Designing a helical minibinder against RecX

The site on the regulatory protein RecX from Bacteroidota poses a problem of mixed chemistry. Its mostly helical surface sets nonpolar and aromatic side chains among acidic and basic ones, and a binder has to cover it without paying too much to strip water from the charged groups.

The target sequence: MQKKKKYISKDDALLKLQAYCAYQDRCHSEVRSKLLDLGIYGDDLEEIIVALIEDNFLNEERFAKSYARGKFRMKQWGRLKIRRELKFRKISDYCIRKAMEEIEEDDYRKTLKEVILKKKNLTKEPNAYKMRVKLIRYVSGRGYEMEVIKDVINELVF

The starting minibinder, 65 residues long: NEEEEKEEIIEFIKQTFQRIQMAIKVIEKILASGKITKERRKLLKELAKMLIKFAQKMKEYLNQQ

All structures and binding outcomes here are computed predictions, and none has been measured. Each mutant is built on and compared with the baseline, meaning the best design so far, and its substitutions carry forward only if it ranks higher.

(1) Q56Y ranks lower than the starting design. On the binder's second helix, Q56 rests against target A22. Tyrosine keeps that contact and adds hydrogen bonds to target R62 and the backbone of target N56. However, binder E60 now sits near target D25, and repulsion between these acids may offset the gains.

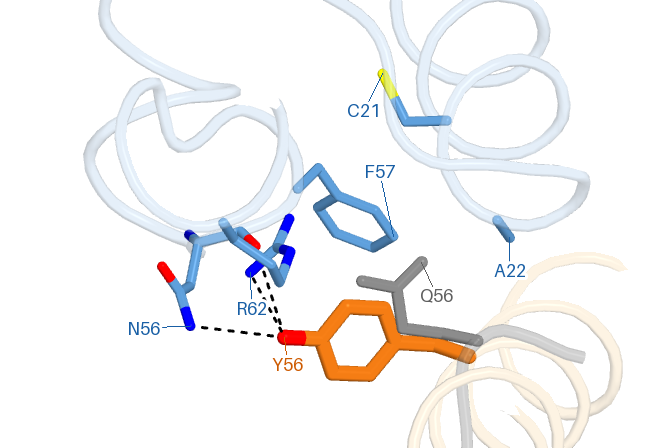
Q56Y, with the old side chain in gray, the new one in orange, and target residues including A22, N56 and R62 in blue. Each close-up shows one of several predicted models, with close polar atoms joined by dashes; a bond that most other predictions lack is treated as absent in the text.

(2) I52E ranks far lower. Binder I52, on the second helix, nestles among target L15, Q18, A19 and F57, and with glutamate there the binder cannot be placed reliably. The likely reason is the cost of burying a charge in a largely nonpolar patch.

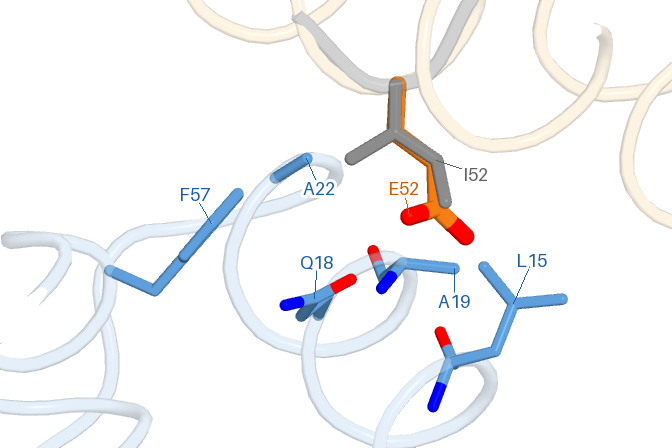
I52E overlaid on the baseline pose, with target L15, Q18, A19 and F57.

(3) With A55L, the design ranks higher. The alanine on the binder's second helix only grazes target A22, whereas leucine lies against both A22 and its neighbor Y23. The larger side chain probably fills spare room and buries more nonpolar surface. This mutant becomes the baseline.

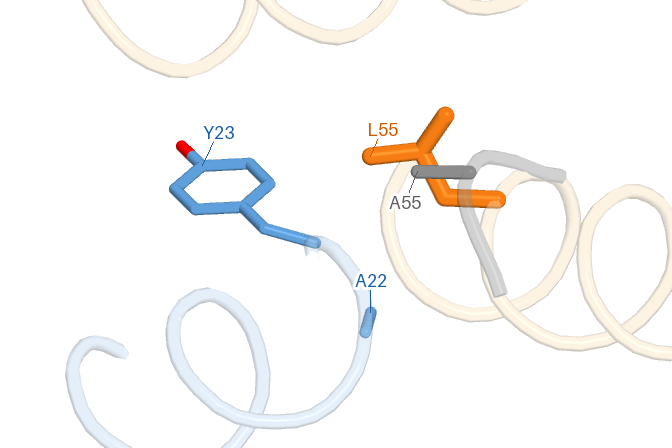
A55L beside target A22 and Y23.

(4) The I52W mutant ranks far below the new baseline. No dependable binding arrangement emerges to replace the fit of isoleucine against target L15, Q18, A19 and F57. Tryptophan is hydrophobic too, but its rigid double ring is presumably too large for the space.

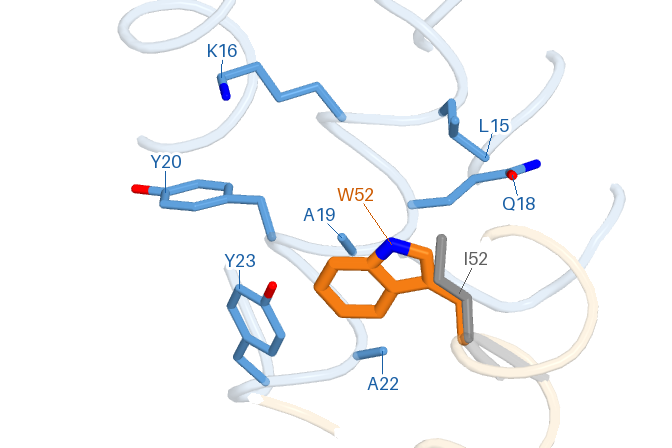
I52W superimposed on the baseline pose, near target L15, Q18, A19 and Y23.

(5) E28V ranks much lower. On the binder's first helix, E28 forms a salt bridge with target K16. Valine still touches that lysine but cannot pair with its charge, and it seems to bury too little surface to compensate.

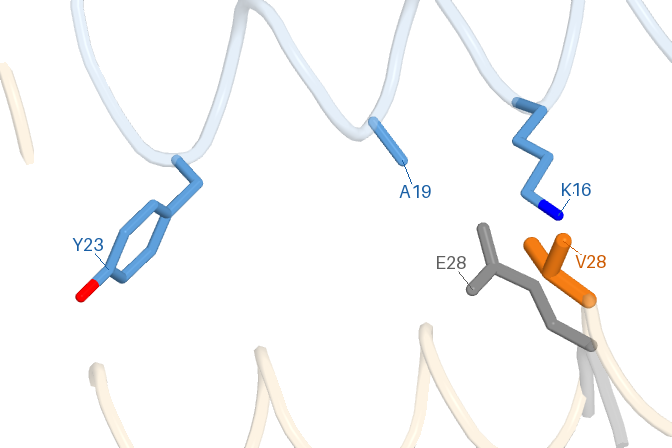
E28V with target K16, A19 and Y23.

(6) E28T also ranks far lower. The salt bridge to target K16 disappears, and threonine finds no lasting contact in its place. Like valine, it is short and branched at the beta carbon, so poor reach and a weak preference for helices may both contribute.

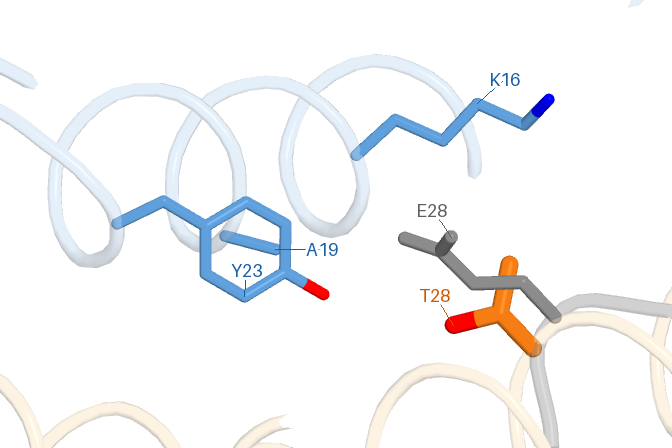
E28T with target K16, A19 and Y23.

(7) K59Q leaves the design ranked far lower. Binder K59, on the second helix, forms a salt bridge with target D25, donates a hydrogen bond to the backbone of target C21, and lies along target A22 and Q24. Glutamine trades all this for a hydrogen bond to the backbone of target Y23, while binder Q56 gains one to the backbone of target D55. The lysine's interactions appear to be worth much more, even with the positive target R62 nearby.

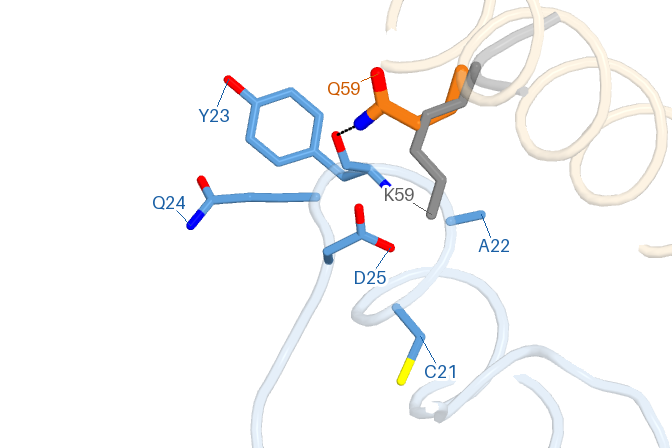
K59Q alongside target residues C21 through D25.

(8) K25M ranks about level with the baseline and is not kept. At this position on the binder's first helix, lysine and methionine each just brush target Y23, which may be why removing the charge matters so little.

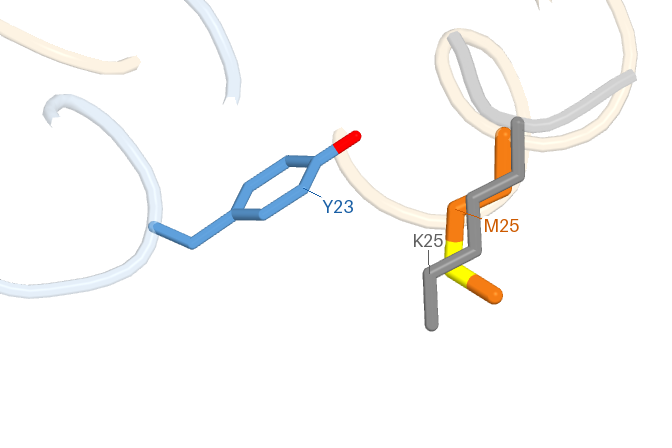
K25M next to target Y23.

(9) Q21M+K59F ranks far lower. In the baseline, Q21 on the binder's first helix leans on target Y23, and binder K59 pairs with target D25. The mutant has no trustworthy modelled position on the target. Losing the lysine is a plausible cause given K59Q, but neither substitution is tested alone.

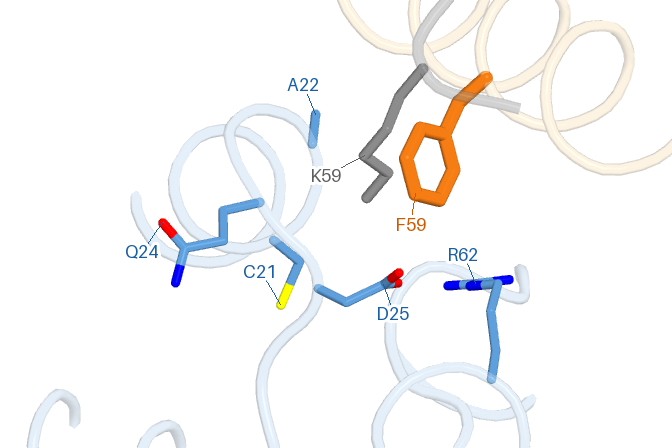
The K59F substitution with target C21, A22, Q24, D25 and R62.

(10) For F17Q, the ranking is essentially unchanged. Binder F17, on the first helix, sits against target Y23, which glutamine only skims. Elsewhere, binder E28 settles against target K16, and the backbones of binder Q64 and Q65 gain hydrogen bonds to target R69 and R73, respectively. Either the aromatic contact is worth little or these gains offset its loss. The baseline keeps F17.

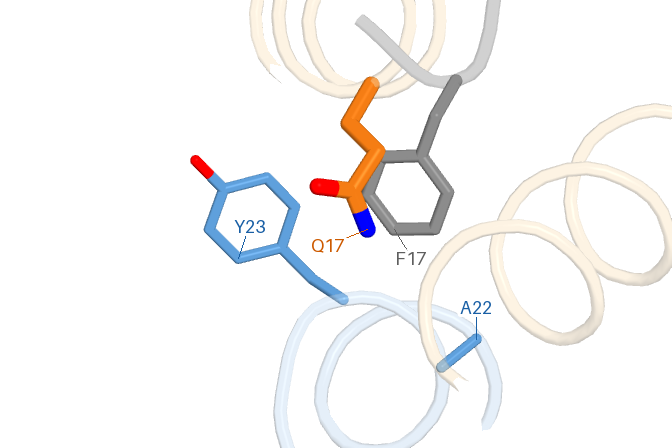
F17Q near target A22 and Y23.

(11) K59V ranks much lower than the baseline. Valine makes no persistent contact with the target, giving up both the salt bridge to target D25 and the hydrogen bond to the backbone of target C21. Together with the other replacements here, this suggests a need for both length and positive charge.

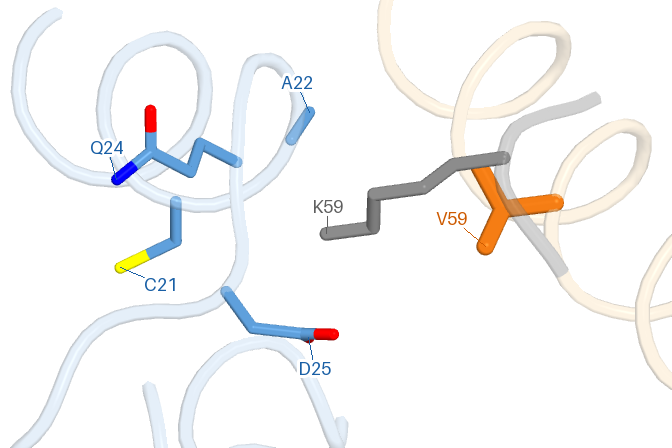
K59V with target C21, A22, Q24 and D25.

(12) I52L ranks far lower. Leucine meets the same target residues as isoleucine (L15, Q18, A19 and F57), so the local contacts do not explain the drop. Binder K53 gains a contact with target F57, while binder E28 loses its salt bridge to target K16. Moving the side chain's branch point may shift how the whole binder sits.

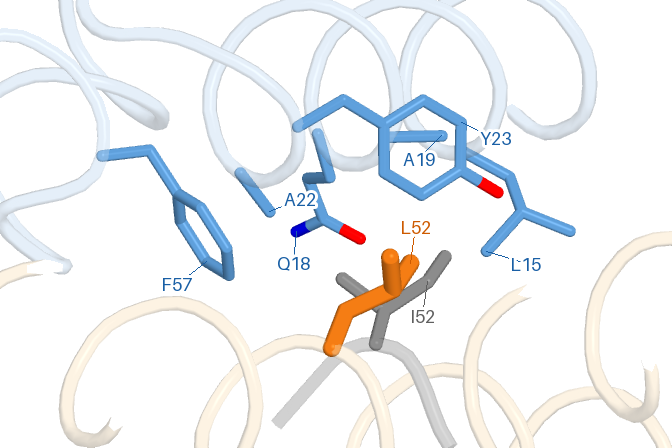
I52L among target L15, Q18, A19 and F57.

(13) E28F ranks higher and becomes the baseline. Phenylalanine gives up the salt bridge but spreads across target L15, K16 and A19. Binder I24 also picks up contact with target Y23, and binder K45 takes over from binder A48 against target L15. A lysine has a long nonpolar stem as well as a charge, and the ring probably covers enough of that stem and its neighbors to repay the lost ion pair, as valine and threonine apparently cannot.

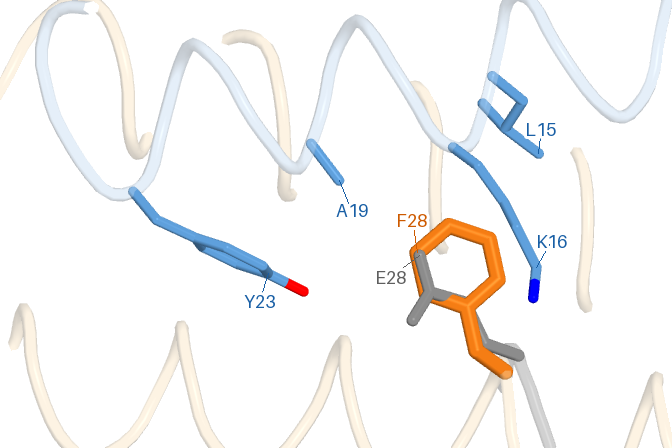
E28F with target L15, K16, A19 and Y23.

(14) F28L+K45R ranks about the same as the baseline. Leucine retains only the ring's contact with target L15. On the binder's second helix, arginine keeps the salt bridge that K45 makes with target D12, but leaves L15 to touch target D11 and hydrogen-bond to its backbone. Binder A48 regains contact with target L15. Gains and losses may cancel, or both substitutions may be neutral, and neither is kept.

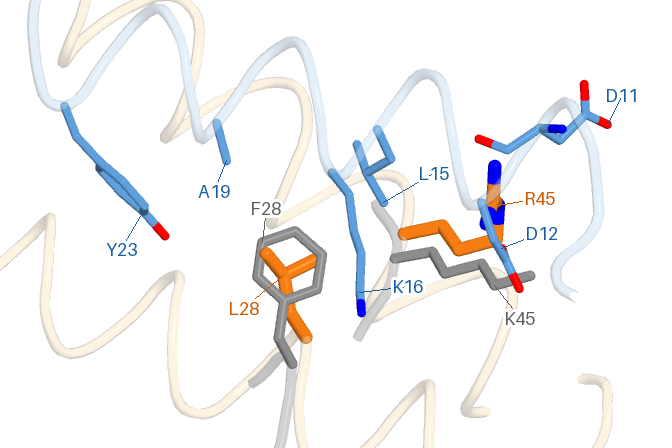
F28L+K45R with target D11, D12, L15, K16 and A19.

(15) Q64S makes no real difference to the ranking and is set aside. Near the end of the binder's second helix, neither glutamine nor serine holds a consistent contact with the target, so there is probably little to gain or lose.

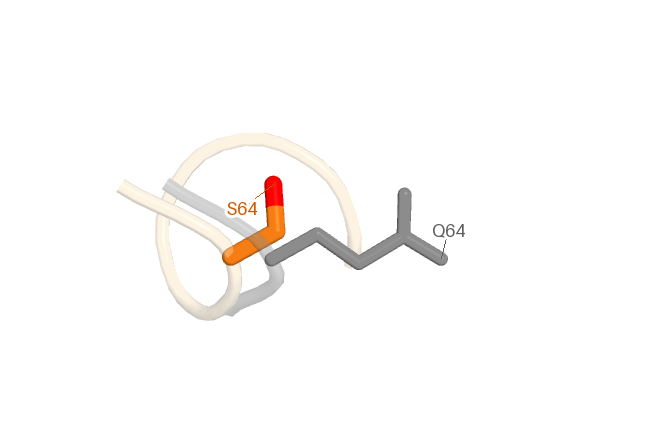
Q64S, with no target residue close enough to be drawn.

(16) The Q21E mutant ranks on a par with the baseline, which keeps Q21. Glutamate lies against target Y23 just as glutamine does. The two have similar shapes, suggesting that this contact is fairly indifferent to the added charge.

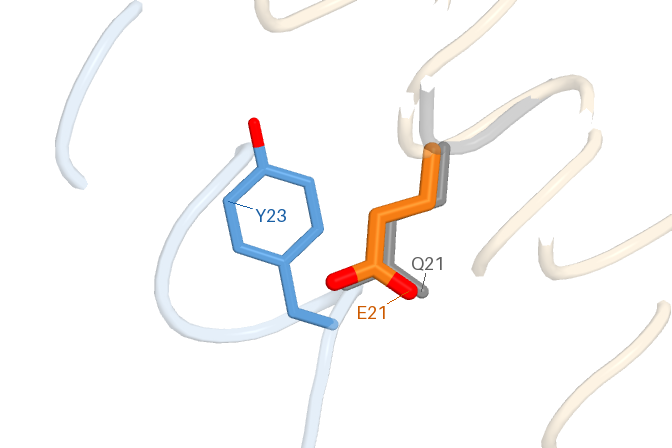
Q21E beside target Y23.

(17) A32D+Q56M ranks higher, and both substitutions are kept. On the binder's first helix, A32 has no regular partner, whereas aspartate forms a salt bridge with target K16, restoring the charge pairing given up with E28F. Methionine preserves the contacts that binder Q56 makes in this baseline with target A22 and F57, but drops its hydrogen bond to the backbone of target N56. Binder K59 also stops resting against target A22. The new ion pair and a less polar side chain beside target F57 could each help, but their contributions cannot be separated.

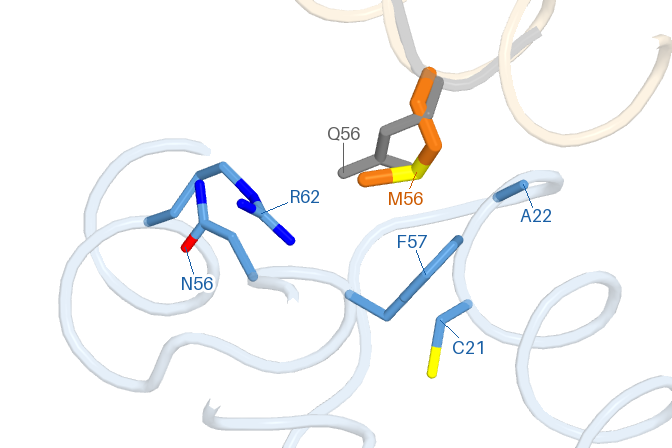
The Q56M substitution with target A22, N56, F57 and R62.

The best design overall is A55L+E28F+A32D+Q56M. It ranks far higher than the starting design, and its interface is predicted with confidence.

Its sequence: NEEEEKEEIIEFIKQTFQRIQMAIKVIFKILDSGKITKERRKLLKELAKMLIKFLMKMKEYLNQQ

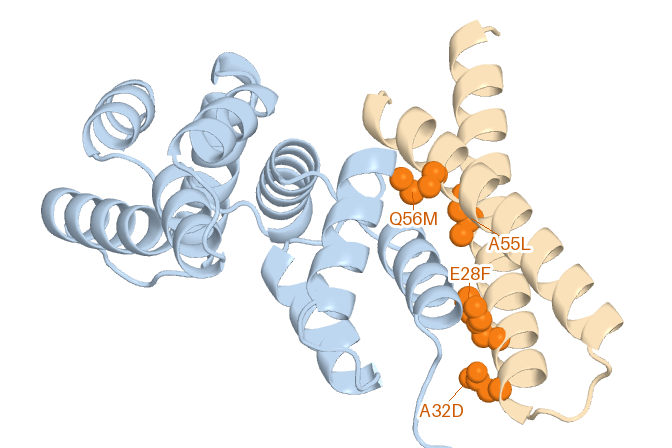
The final complex, with the target in pale blue, the binder in pale orange, and side chains that differ from the start as orange spheres.

Against this site on RecX, the predictions favor a closely fitted nonpolar center. Binder position 52 calls for isoleucine against target L15, Q18, A19 and F57. Around it, leucine is preferred to alanine at binder position 55, reaching target A22 and Y23, and phenylalanine at binder position 28 covers target L15, K16 and A19. Leucine is tolerated at 28, at least alongside K45R. Methionine at binder position 56 is favored in combination with D32.

At the edges, the predictions favor complementary charges: binder K59 with target D25, lysine or arginine at binder position 45 with target D12, and binder D32 with target K16. The evidence is strongest for K59. Binder positions 17, 21 and 25, around target Y23, look more forgiving, as does position 64.

The changes to avoid, by these predictions, are a negative charge, extra bulk or altered branching at binder position 52, loss of the lysine at 59, short beta-branched side chains at 28, and tyrosine at 56. Extra hydrogen bonds alone do not ensure better predicted binding, and giving up a salt bridge is favored here only where a broad nonpolar contact takes its place.